The target is a DNA-binding response regulator from Bacteroidota, possibly a single domain of it: MIRILLIDDHPIISKGIQEMFRGRRDGVCLTCHTDTVDNAIRKFGEDRFNLVLLDLFLGSNSDPIDNIRRIKEAYPHSPVVIFSTESREIWKIKTLSAGADGYIEKVADAREIKQVLSGITQAFAERKKNAESATGRSPDKISVTKSDLILSDGQLEILRLMRKGCQQKEIAVLMDMKLSGVEKSLRQMREKLRVGTTIELVVKCIKIGLLP

The starting nanobody, numbered sequentially along its chain: QVQLQESGGGLVAAGGSLRLSCAASGNTSNIYSMGWYRQAPGKERELVASIFSSGYTTYADSVKGRFTISRDNAKNTVYLAMASLKPEDTAVYYCAARLGYTGPSFVIFRREPAYWGQGTQVTVSS

Folding the sequences together gives this model.
Amino acid sequence: MIRILLIDDHPIISKGIQEMFRGRRDGVCLTCHTDTVDNAIRKFGEDRFNLVLLDLFLGSNSDPIDNIRRIKEAYPHSPVVIFSTESREIWKIKTLSAGADGYIEKVADAREIKQVLSGITQAFAERKKNAESATGRSPDKISVTKSDLILSDGQLEILRLMRKGCQQKEIAVLMDMKLSGVEKSLRQMREKLRVGTTIELVVKCIKIGLLP
Amino acid sequence: QVQLQESGGGLVAAGGSLRLSCAASGNTSNIYSMGWYRQAPGKERELVASIFSSGYTTYADSVKGRFTISRDNAKNTVYLAMASLKPEDTAVYYCAARLGYTGPSFVIFRREPAYWGQGTQVTVSS
């Protein structure tokens, strides 16, 4: 799940992002929104989001390059993607040089936006794994297919509880489900992700970015 | 695959000049920037200069005005011209390539270099 902090001083942009990505089935949601870098840093920690979508020009007294540096310093574990009407190559290079991880023009459609955000999030997940895990499976080879990797909110919550060390019986109680319902959900997820054990399921979901 | 081969390092007196070369071979189509990094004894590797596919260049503050990065597209070679060298410039210098993926309305930039050269020693004597 890509969770976005949007920093943009035009309210219509936040509504547009919300309209593009309405459900968790898209794998992208807008979780935080504000209008300045100062407000973002004051209000939100990295527990609320895993990607920053940053407008290039935030009002008359804002330096775009300084904004990027401040966000990278405040949120060192979150990729920063510029989202702007500016199409000139010099601005793309300047912002990428200042620390941005990507650049999206506001004319981009929802598929392009989702593709970019997914690619950047996967690259950041690979960085966190360290050098030891380079066994021939690259992030570029772990592609999300719509039918194989769309998990429900309930299924994601089961996985989150399992990662915390909860047993299936505990998960059933916590989620007000029958134990057989938890077992069925796990079987369905194992089939979708082509794994044989529940441990493999959790590990794979972490690797492909479905679990933090 | 991309292979990077550095050359041009050596020993030089303070105030002197050197020119490093980095020849790239292989499939270079996804390289978005080429750069020079350096690592002094006991210090972390740092980015010194970059040149992007567009020709735009960037420099670390410590070398701005003294170092110039350039490219010869016909030879797939990037150069670092180093002038007014100081003992503090003593380091192993590495050429590196960073990948980028571009579409009609977006760029994805991989900030961690995908490819590294083996390094060339630059020593500036006082």

All structures and effects on binding described here are predicted by computation, and none has been measured.

The first round, S105G, alters a CDR3 serine that lies against target A108 and forms a backbone hydrogen bond with target E105. The modelled interface deteriorates, and the variant cannot be placed reliably. Glycine can still make that bond, but its flexibility may loosen the pairing with the target's strand.

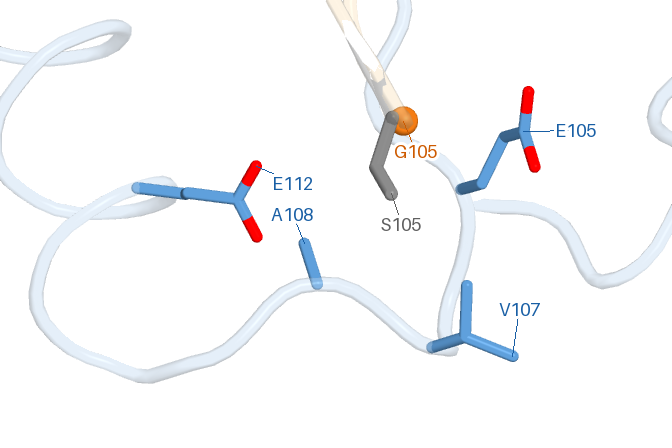
S105G on the earlier pose near target E105 and A108, with the old side chain gray, the new one orange and target residues blue. In every panel, a dashed line is a polar contact in that particular model; the text goes by what most predictions agree on, which may be fewer bonds.

Round 2 tries F52L+S54K+V107M. In CDR2, F52 rests on target I93 and S97, and S54 grazes E89 and I93; the nanobody's V107 meets target L96 and pairs with the Y103 backbone. A sharp deterioration follows in the modelled interface. With no dependable pose, the lost ring and the two longer side chains all remain suspects.

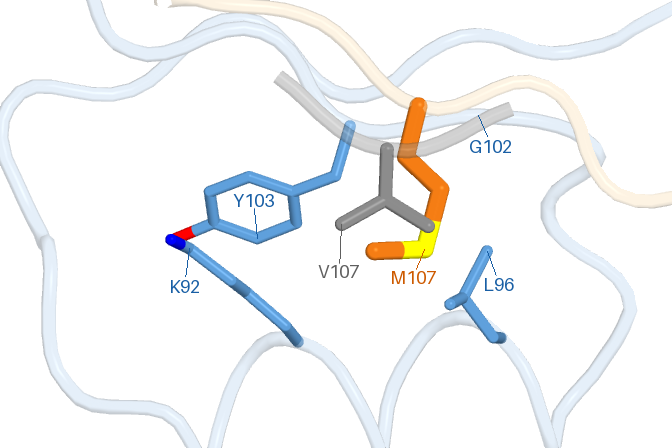
V107M on the earlier pose, near target L96 and Y103.

F52S+I108V+F109S changes F52 again, along with I108, which contacts target V116 and I120, and F109, which covers L96 and bonds to the D101 backbone. The modelled interface deteriorates greatly. No clear binding mode emerges, plausibly because all three swaps remove hydrophobic surface.

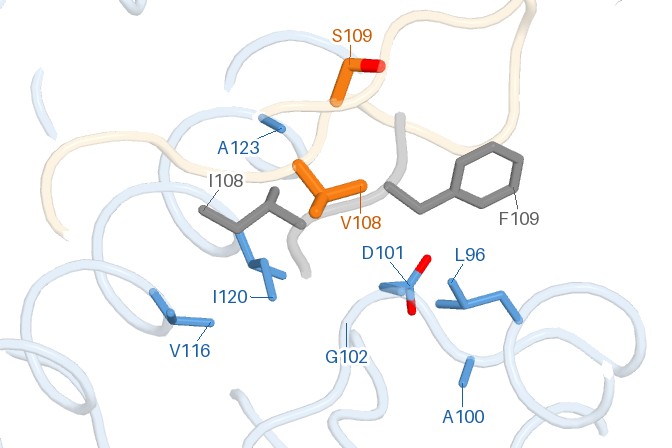
I108V+F109S on the earlier pose, near target L96, D101, V116 and I120.

Round 4 combines F52V+F106D+E112R. The nanobody's F106 sits against target I104, E112 and V116, while its own E112 only brushes target R127. Here the modelled interface deteriorates, leaving the pose uncertain. Both new charges would face like charges, and position 52 loses its ring, so the cause cannot be singled out.

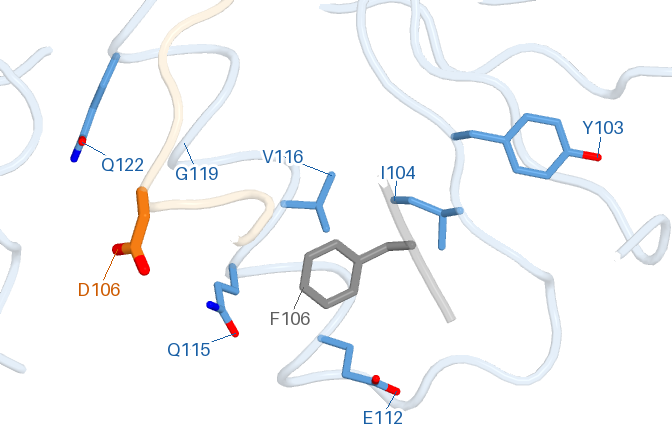
F106D on the earlier pose, near target I104, E112 and V116.

V107H tests on its own the nanobody valine beside target L96 and Y103. The result is a deterioration of the modelled interface, with no settled placement. A polar ring probably suits the leucine less well than a compact hydrophobic group that also favors an extended backbone.

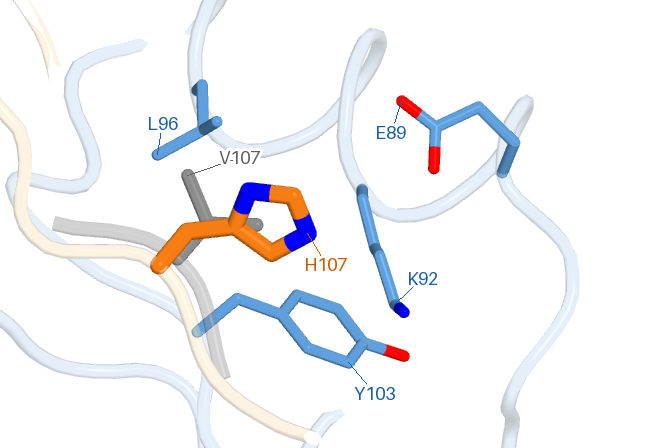
V107H on the earlier pose, near target K92, L96 and Y103.

Another single swap, F52H, replaces the ring over target I93 and S97. The modelled interface deteriorates, and the new contacts cannot be assigned. Histidine is smaller and more polar than phenylalanine, suggesting that I93 is better covered by a six-membered carbon ring.

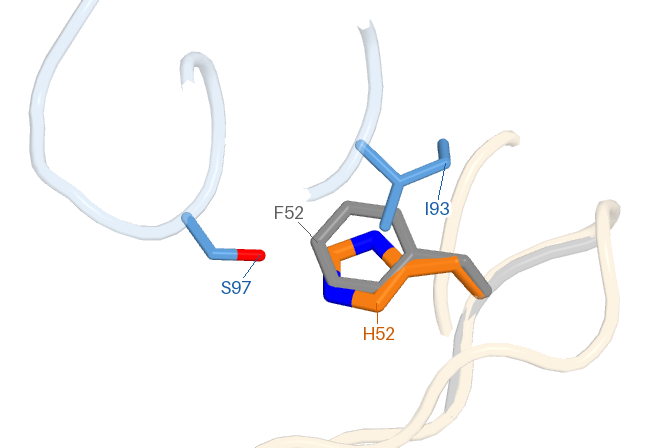
F52H on the earlier pose, beside target I93 and S97.

Round 7 brings Y32H+S105F+I108E. Y32, in CDR1, hydrogen-bonds to target E89 and touches I93 and L96; S105 adjoins target A108, and I108 faces V116 and I120. Together they make the modelled interface deteriorate severely, and no trustworthy pose remains. Burying a carboxylate against hydrophobic residues is one likely cost, though crowding at 105 or losing the tyrosine could also matter.

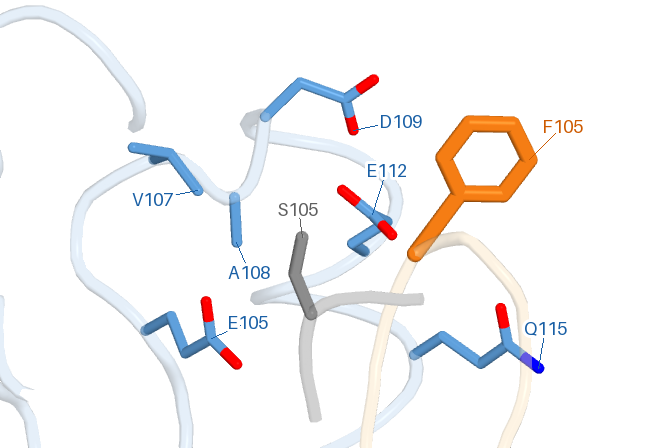
S105F on the earlier pose, near target E105, A108 and E112.

F52L+Y101M+I108A alters the nanobody's contacts with target I93 and S97 and with V116 and I120, plus a CDR3 tyrosine with no lasting partner. The modelled interface deteriorates markedly. The variant's position is unresolved, and the smaller side chains at 52 and 108 may leave both patches poorly covered.

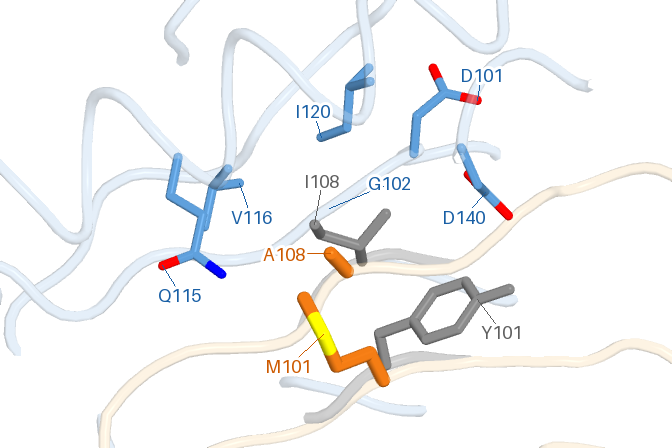
Y101M+I108A on the earlier pose, near target V116, I120 and D140.

Round 9 applies V107I+R110T+R111V within CDR3. Besides the valine against target L96, it changes R110, salt-bridged to D140, and R111, which touches G99 and hydrogen-bonds to the backbone of L96 and A100. The deterioration of the modelled interface is large, and no credible pose is found. Valine cannot reproduce the hydrogen bonds of R111's side chain, a possible cause that this combination does not isolate.

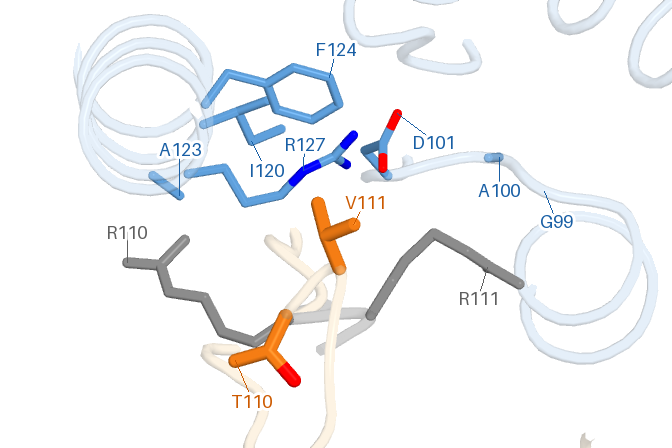
R110T+R111V on the earlier pose, near target G99, A100 and D101.

Next comes S54P, at the CDR2 serine that lightly touches target E89 and I93. The modelled interface improves, and this variant replaces the starting sequence as the working design. The pose shifts, with proline only skimming I93. That contact explains little, although proline may help by stiffening the loop.

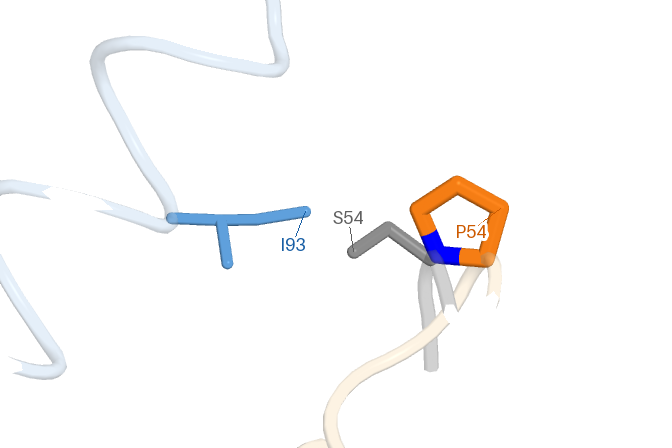
S54P beside target I93, with the old binder laid onto the new pose.

Round 11 introduces Y101L+E112L+Y115F. In the working design, Y101 now lies against target K146 and the nanobody's E112 against R127, while Y115 has no regular partner. The modelled interface deteriorates steeply, and the complex becomes ill-defined. All three swaps remove polar groups, including an acid that may complement R127.

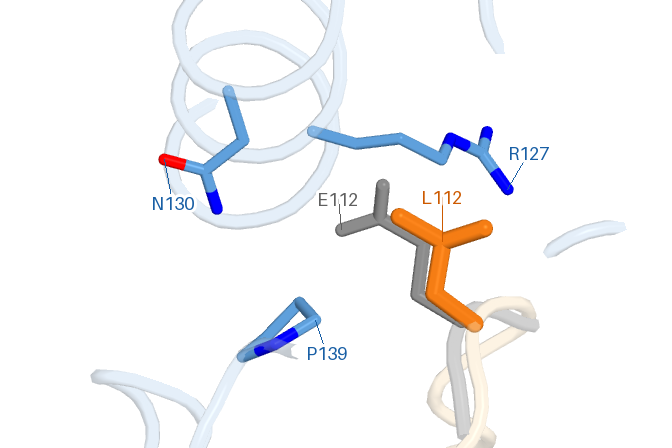
E112L on the earlier pose, near target R127, N130 and P139.

F52Y+R110L+E112D revisits the ring on target I93 and S97, the acid beside R127, and an arginine now resting on A123, I142 and V144. With these swaps the modelled interface improves, and all three enter the working design. In another shifted pose, Y52 and D112 keep their predecessors' contacts, while L110 meets target V203. Preserving the ring and the charge while adding a hydrophobic contact may explain the gain, but no single swap can be credited.

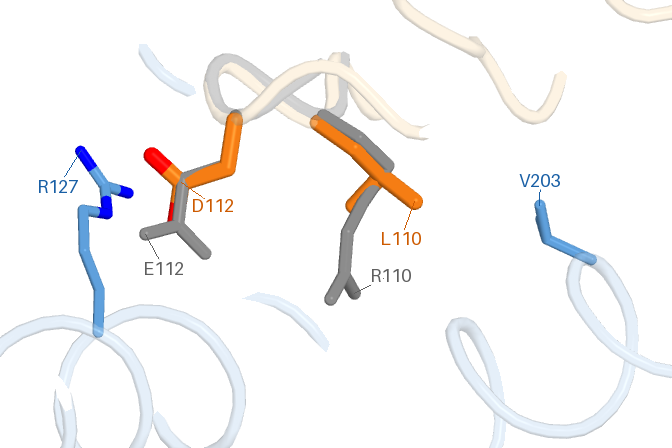
R110L+E112D near target V203 and R127, with the old binder laid onto the new pose.

Round 13 tests S105V+F109L+A114D. S105 and F109 bond to the backbone of target E105 and D101 and touch A108 and L96, respectively; A114 has no consistent contact. The modelled interface deteriorates substantially, with no reliable pose to inspect. Changing both ends of the paired segment may disturb its fit, though the added charge could contribute.

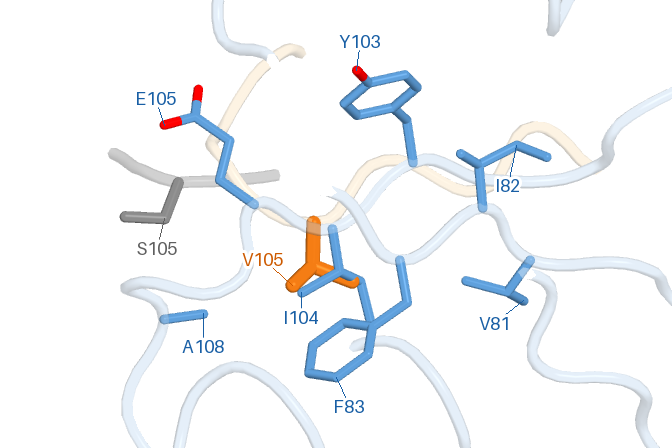
S105V on the earlier pose, near target I104, E105 and A108.

Y56G removes a CDR2 side chain that spans target I90, I93 and K94. This swap alone makes the modelled interface deteriorate heavily. The nanobody no longer has a well-defined position, probably because glycine leaves this helical surface uncovered and loosens the loop.

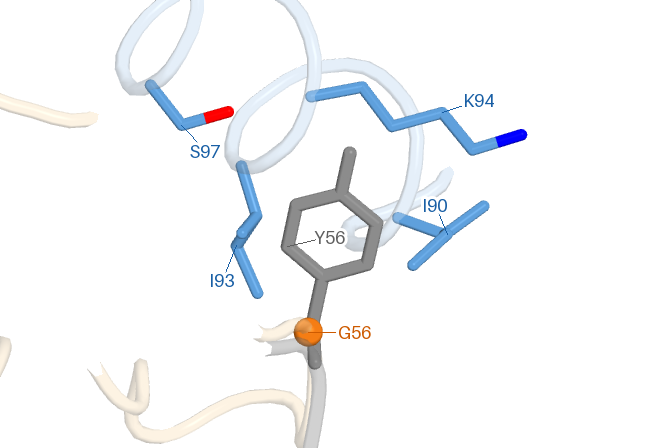
Y56G on the earlier pose, near target I90, I93 and K94.

In round 15, P54S+R98F+A114G restores serine where proline skims target I93 and changes two CDR3 residues without stable contacts. The modelled interface improves, making this the working design. The pose moves, and S54 meets target E89, while F98 and G114 still have no steady partner. R111 gains a salt bridge to target D101 and D112 a hydrogen bond to N130, although Y52 loses target S97 and Y56 loses K94. The CDR3 swaps may act indirectly through loop shape, and proline at 54 is evidently dispensable in this setting.

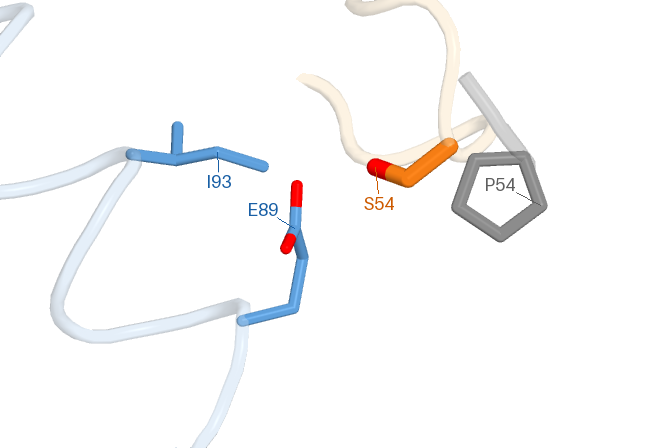
P54S near target E89 and I93, with the old binder laid onto the new pose.

Round 16 makes S54R+F106W+P113A. S54 touches target E89, F106 nestles among I104, E112, V116 and I199, and P113 leans on K207. The modelled interface deteriorates considerably. Yet R54 still meets E89, and W106 keeps its neighbors and adds a hydrogen bond to target E112. Y101 also gains a bond to the target's M162 backbone, and S105 a contact with E105. A113 only grazes K207, however, and D112 loses its bond to N130. The contacts do not readily explain so large a drop, though losing proline may relax the loop.

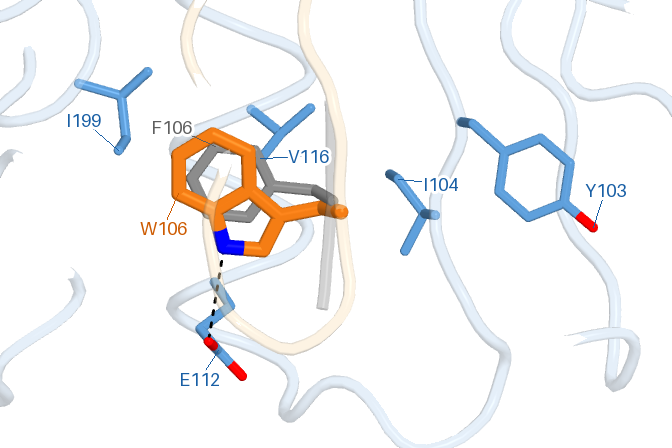
F106W among target Y103, I104, E112, V116 and I199.

The best design overall is that of round 15, carrying F52Y+R98F+R110L+E112D+A114G. Its modelled interface is greatly improved over the start, although it is predicted with only moderate confidence.

Its sequence is: QVQLQESGGGLVAAGGSLRLSCAASGNTSNIYSMGWYRQAPGKERELVASIYSSGYTTYADSVKGRFTISRDNAKNTVYLAMASLKPEDTAVYYCAAFLGYTGPSFVIFLRDPGYWGQGTQVTVSS

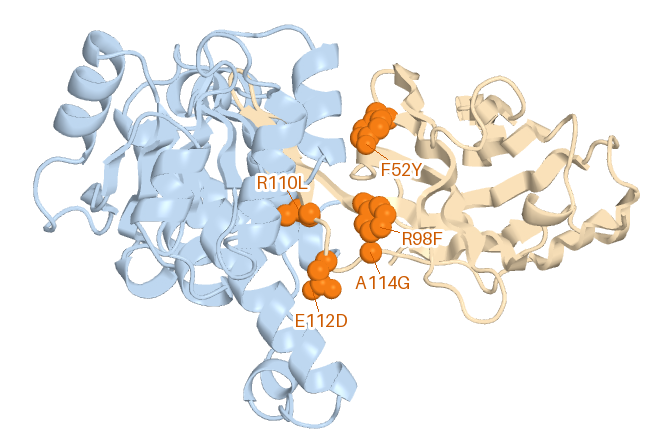
The final complex, with the target pale blue, the binder pale orange and side chains that differ from the start as orange spheres.

For this target, the predictions favor an extended CDR3 whose residues 105, 107 and 109 pair with the backbone of target E105, Y103 and D101. Serine suits 105 and valine 107, while F106, I108 and F109 cover the hydrophobic surface of target I104, V116, I120 and L96. Beyond this segment, the best model has arginine at 111 reaching target D101 and the nearby backbone, an acid at 112 beside R127 and N130, and L110 and P113 against K207. The nanobody's N30, L99 and Y101 add contacts around target I206 and R163.

On the target's I90–L96 helical face, the predictions favor six-membered aromatic rings at nanobody positions 52 and 56, with Y32 retained beside them. They disfavor glycine at 56 or 105 and histidine at 52 or 107. Less certainly, since the evidence comes from combined swaps, they also disfavor shrinking or charging the hydrophobic CDR3 residues and placing long basic side chains at 54.